Student: The target is a heavy-metal-associated domain-containing protein from Clostridia: MGQITLHIEGMTCEHCVNRVAEALNSIDGVSAKVNLHKKNATVSFDRPVEEETLCSAVEKAGYRVLSVSDIK

The starting nanobody, numbered sequentially like the target, is: QVQLVESGGGSVQAGGSLRLSCAASGSTFSLGLMGWYRQAPGKQRELVAAIFSDGDIDYADFVKGRFTISRDNAKNTVYLQMNSLKPEDTAVYYCKANKLEYGEEVVVYNYWGQGTQVTVSS

The two are predicted to dock like this:
Amino acid sequence: MGQITLHIEGMTCEHCVNRVAEALNSIDGVSAKVNLHKKNATVSFDRPVEEETLCSAVEKAGYRVLSVSDIK
Amino acid sequence: QVQLVESGGGSVQAGGSLRLSCAASGSTFSLGLMGWYRQAPGKQRELVAAIFSDGDIDYADFVKGRFTISRDNAKNTVYLQMNSLKPEDTAVYYCKANKLEYGEEVVVYNYWGQGTQVTVSS
């Protein structure tokens, strides 16, 4: 079980946040909280998930992941 | 709280069609993505199709145009029309919905249905 933060470019409105939240949470085993003002998503997972899978989901939703960081 | 009830599963011969339905009840005013997942014996659960709150749709590659997802927001119901069924589509199909709660952060809660068996015989 782990937790990471994605910093996401292009989240400027509620619709943007909804798309990112919906996309990340479509991945089995992933739970994500999304913050519009901080422009990030905090992702928790109960099984190993590749960072690339998380980033790809955000990119398919139309937004760009600028960075990824671990949260302890 | 959100409860999800699937229906429409069953047995068909290869090449046949089935339509799955999933109705959401409870606190449904902020539902986001709704979708269908499946799990065959001995395999991990996998996405079949999802429909976002804005109407955008994501299909798994194996669908290849055979399945169509739709939703009726007035009834809080999602459907999966499955055509050209193959034996490898045999699985328990689960409905999923996420509910968005707004605050300083958007928090998502995921809800799952009980599953409905789909069996495709050759």

Tutor: Every structure and effect here comes from computational prediction, not measurement.

Student: What happens with G32R and Y102W together?

Tutor: Predicted binding is weaker, and no reliable pose emerges. In CDR1, G32 only grazes the target's E22, while Y102 in CDR3 packs against target E14 and N18 and hydrogen bonds to N18. Both replacements add bulk, but this mutant cannot separate their effects.

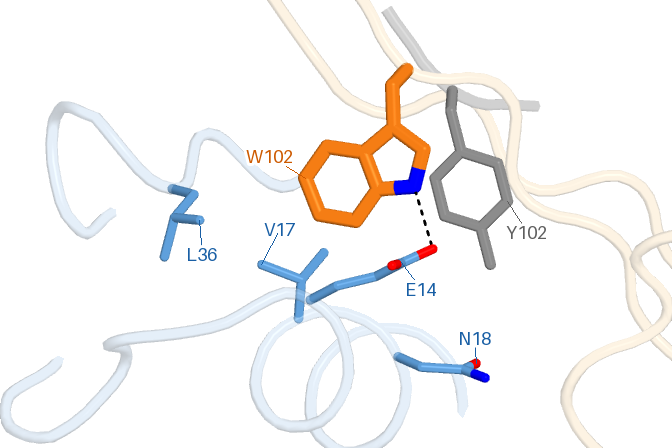
Y102W near target E14, V17, N18 and L36, with the old side chain gray, the new one orange and target residues blue. Throughout, dashed lines are the polar contacts of just the one model drawn; some don't hold up in repeat predictions, and the text doesn't count them.

Student: And G32V alone?

Tutor: The predicted effect is negative, again without a dependable pose. Glycine takes little space and allows unusual backbone angles, and either property may matter beside the target's E22.

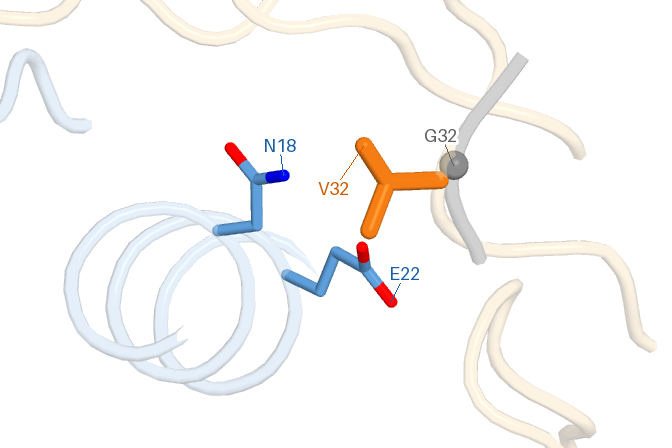
G32V laid onto the template's pose, near target N18 and E22.

Student: What about N98Y in CDR3?

Tutor: Predicted affinity falls. N98 just brushes target E22 and N25, and with tyrosine the binder's placement becomes uncertain. The ring may be too large for that space.

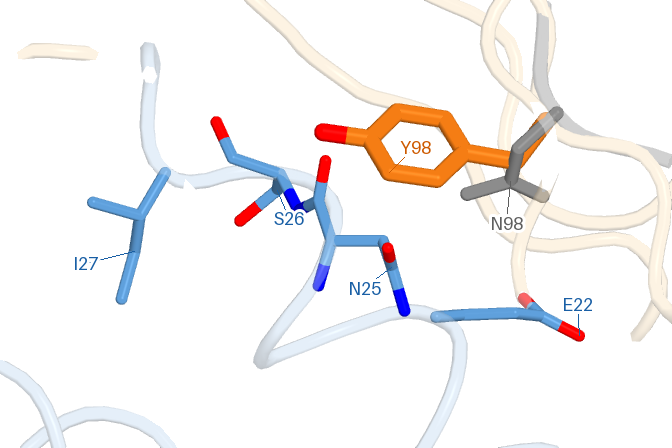
N98Y superimposed on the template's pose, beside target E22, N25, S26 and I27.

Student: How does F52Y in CDR2 fare?

Tutor: Predicted affinity is about the same, so the template stays. Tyrosine keeps phenylalanine's packing against E22 and A23 on the target helix and also reaches R19. Binder D58 gains a salt bridge to target K60, but neither addition brings a clear benefit.

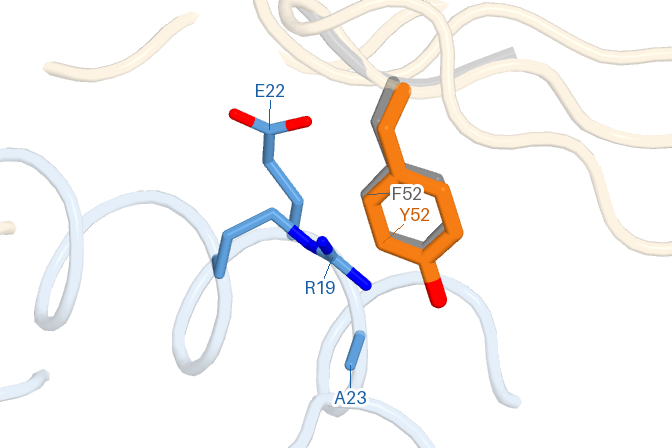
F52Y with target R19, E22 and A23.

Student: And S53D next door?

Tutor: It is expected to reduce affinity. S53 hydrogen bonds to target E22 through both its backbone and its side chain. Aspartate gives no trustworthy pose, plausibly because it replaces a hydrogen bond donor with a negative charge facing another.

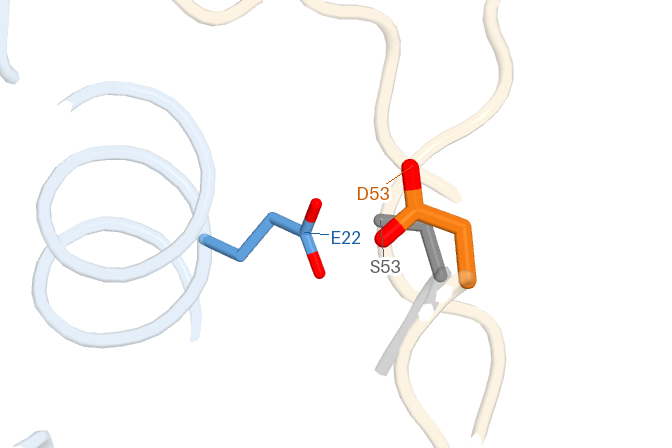
S53D placed on the template's pose, next to target E22.

Student: What do L33Y and F52R do together?

Tutor: Predicted binding is weaker, with no convincing pose. Binder L33 rests against target E22 and S26, and F52 against E22 and A23. Enlarging one and charging the other may disrupt this nonpolar cover on the helix, though either could be responsible.

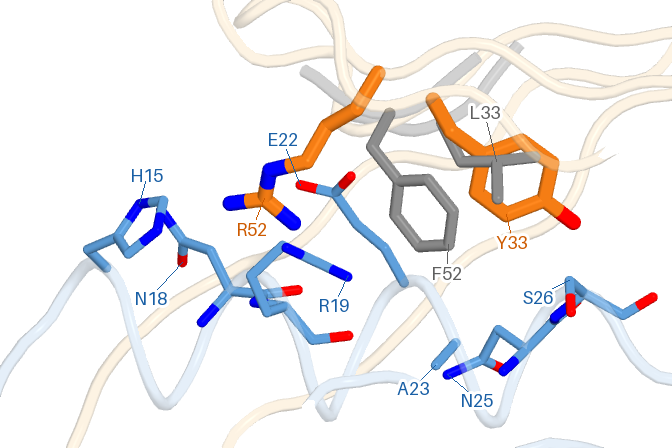
L33Y and F52R laid onto the template's pose, along target H15, N18, R19, E22, A23, N25 and S26.

Student: What about V108K in CDR3?

Tutor: Predicted affinity is lower, and the pose is unresolved. Valine nestles against the target's A21 and N25, where a long, charged lysine probably fits poorly.

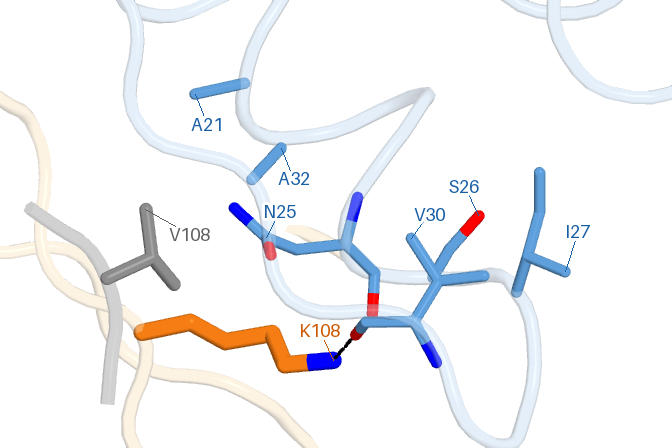
V108K among target A21, N25, S26, I27, V30 and A32.

Student: And N98L?

Tutor: Predicted affinity rises, and this mutant becomes the template. Leucine packs against target E22 and N25, which asparagine only skimmed. Given the tyrosine result, a medium-sized nonpolar side chain seems to suit the gap. Elsewhere, binder D58 pairs with target K60, while binder D56 and V108 stop packing against target R19 and A21, respectively.

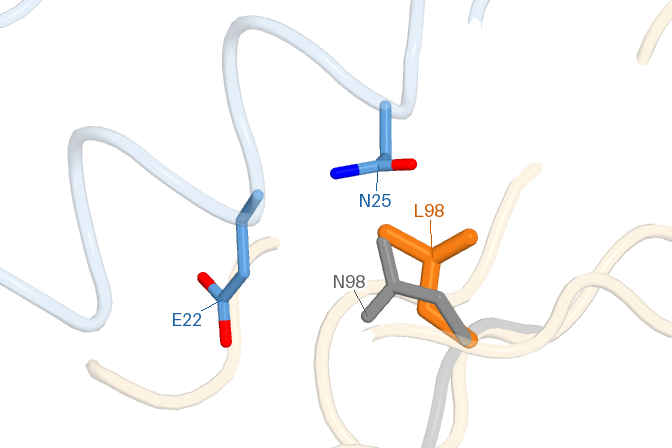
N98L with target E22 and N25.

Student: What does Y102L do on that template?

Tutor: Predicted binding is essentially unchanged, so it is not kept. Tyrosine's hydrogen bond and packing with target N18 give way to glancing contact with E14 and N18. That hydrogen bond appears dispensable.

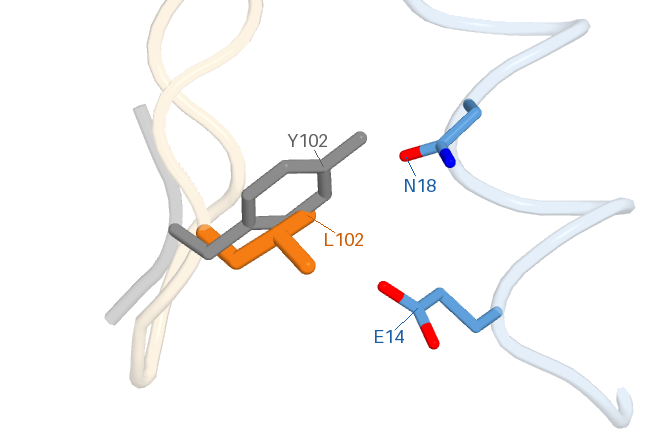
Y102L near target E14 and N18.

Student: And L100V with Y102I, both in CDR3?

Tutor: The predicted effect is neutral, and the template stands. Valine keeps leucine's contact with target N18 and adds A21, while isoleucine trades the hydrogen bond for packing against target E14, V17 and N18. Binder Q44 and S53 gain contacts with target R47 and N18, respectively, but binder E105 and V107 lose their packing on the target's strand. These changes may cancel out.

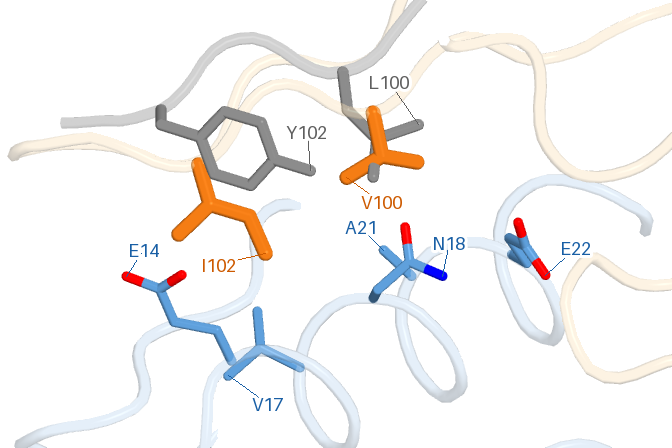
L100V and Y102I with target E14, V17, N18, A21 and E22.

Student: What about T28I in CDR1?

Tutor: It is expected to enhance affinity and joins N98L in the template. Neither threonine nor isoleucine touches the target consistently, so the contacts do not explain the gain.

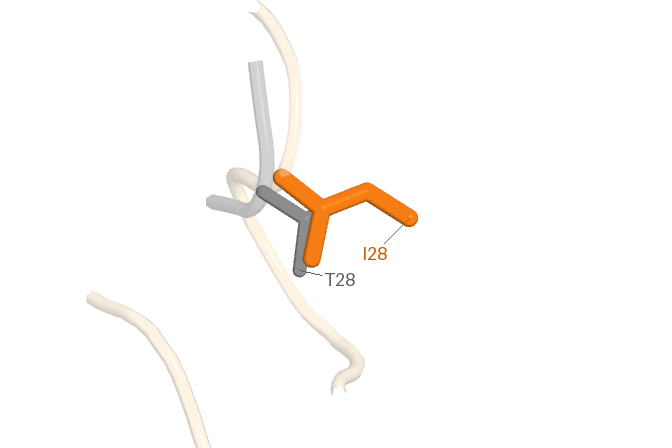
T28I, with no target residue close enough to be drawn.

Student: How does V108F fare?

Tutor: Predicted affinity falls. Valine packs against target N25, while phenylalanine also reaches A21 and E22, and binder L33 gains a backbone hydrogen bond to E22. More contact need not mean a better fit: together with the lysine result, this suggests the site prefers a compact side chain.

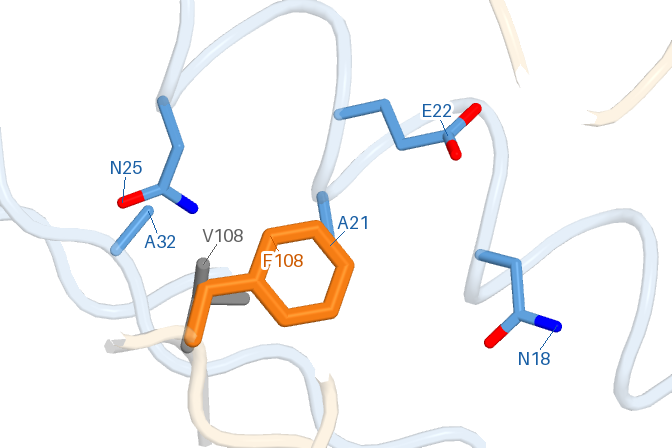
V108F with target N18, A21, E22, N25 and A32.

Student: And L100I?

Tutor: The predicted effect is negative. Leucine lies against target N18, whereas isoleucine shifts to E22. Binder L33 adds a backbone hydrogen bond to E22, and binder D54 packs against target R19. Losing the N18 contact may be the cost, since valine retained it in the neutral double mutant.

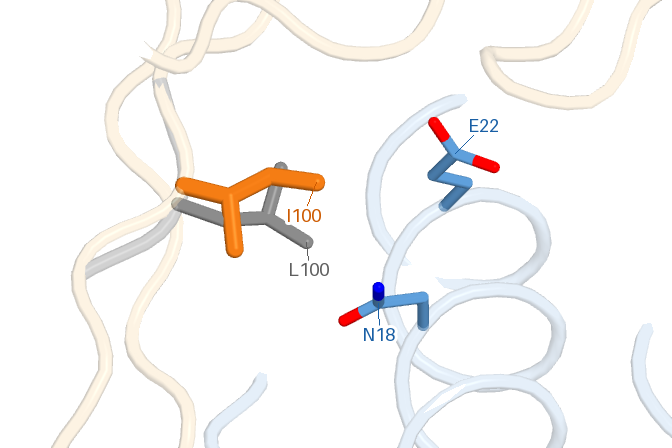
L100I near target N18 and E22.

Student: What happens with D54Q in CDR2?

Tutor: Predicted binding is weaker. Aspartate packs against target H15 and forms a salt bridge with R19. Glutamine only packs against R19, although binder L33 again gains its bond to target E22. The lost charge, the extra length or both could be responsible.

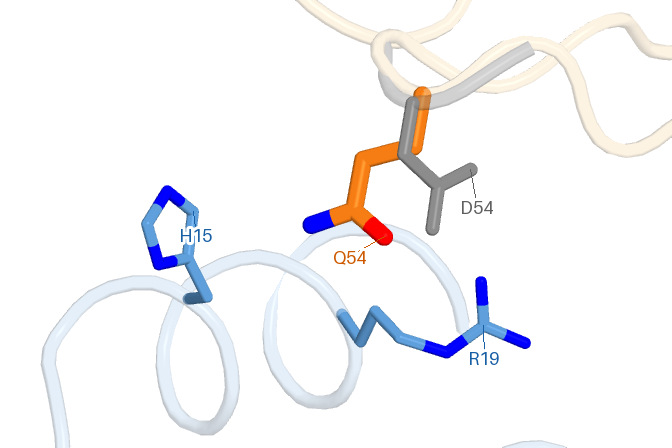
D54Q with target H15 and R19.

Student: What about N110Q in CDR3?

Tutor: Predicted affinity is much higher, making this the new template. Asparagine hardly reaches target N25. Glutamine, one carbon longer, hydrogen bonds to both N25 and the backbone of target V30, so the extra reach probably lets its amide link helix and strand. Framework R45 also gains packing against target D28. The salt bridge from binder D58 to target K60 disappears, suggesting it is not essential.

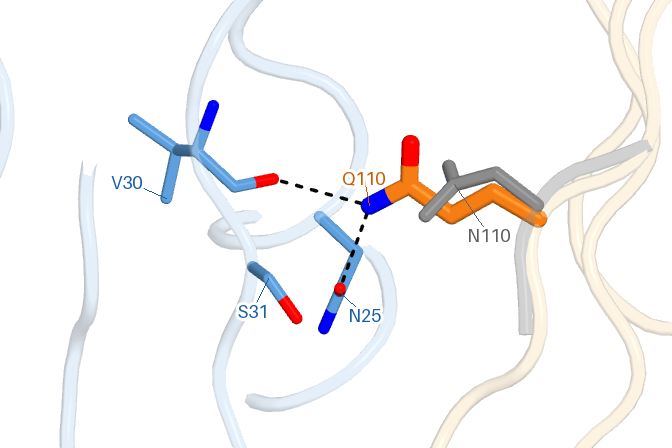
N110Q with target N25, V30 and S31.

Student: And D54N with E105W?

Tutor: Predicted binding is stronger, and both mutations are carried forward. In CDR3, tryptophan gives up glutamate's salt bridge to target K33 but packs along K33, V34 and N35, adding V34 to the residues covered. Binder E104 gains a backbone hydrogen bond to target N35, and the D58 bridge to target K60 returns.

Binder N54 loses aspartate's hydrogen bond to target H15 and its salt bridge to R19, which it now only grazes. The broad ring on the strand may outweigh those losses, but neither mutation appears alone, so the credit cannot be assigned.

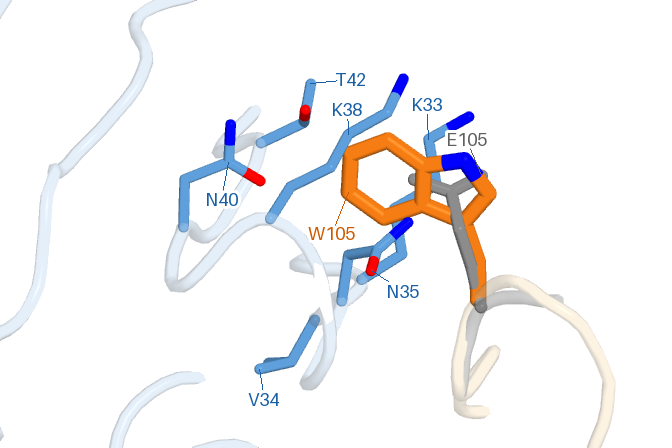
E105W with target K33, V34, N35, K38, N40 and T42.

Student: Which design is best overall?

Tutor: That last mutant, with T28I, D54N, N98L, E105W and N110Q. Its predicted binding is far stronger than the starting design's, and its interface is modelled with confidence. Its sequence is: QVQLVESGGGSVQAGGSLRLSCAASGSIFSLGLMGWYRQAPGKQRELVAAIFSNGDIDYADFVKGRFTISRDNAKNTVYLQMNSLKPEDTAVYYCKALKLEYGEWVVVYQYWGQGTQVTVSS

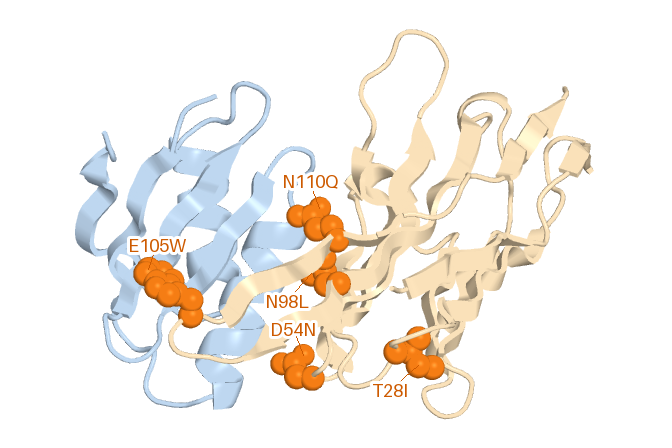
The final complex, with the target pale blue, the binder pale orange and side chains that differ from the start as orange spheres.

Student: What does this target want from a binder?

Tutor: The predictions favor close packing along its helix from N18 to S26, using nonpolar side chains at binder 33, 98, 100 and 108 and an aromatic ring at 52. Hydrogen bonds complete that face: binder S53 to target E22, K96 and Y37 to the backbone of target N25 and S26, respectively, and above all Q110 to target N25 and V30.

On the target's strand, the favored design pairs binder V106 with V34 backbone to backbone and lays W105 alongside. Binder R45, D56 and D58 meet opposite charges at target D28, R19 and K60. Position 102 tolerates aliphatic replacements, and isoleucine is favored at 28 for unclear reasons.

The predictions argue against replacing glycine at binder 32, an acid at 53, tyrosine at 98, large side chains at 108, isoleucine at 100, glutamine at 54, and L33Y combined with F52R. They favor side chains sized to their space, since extra contacts alone do not reliably help.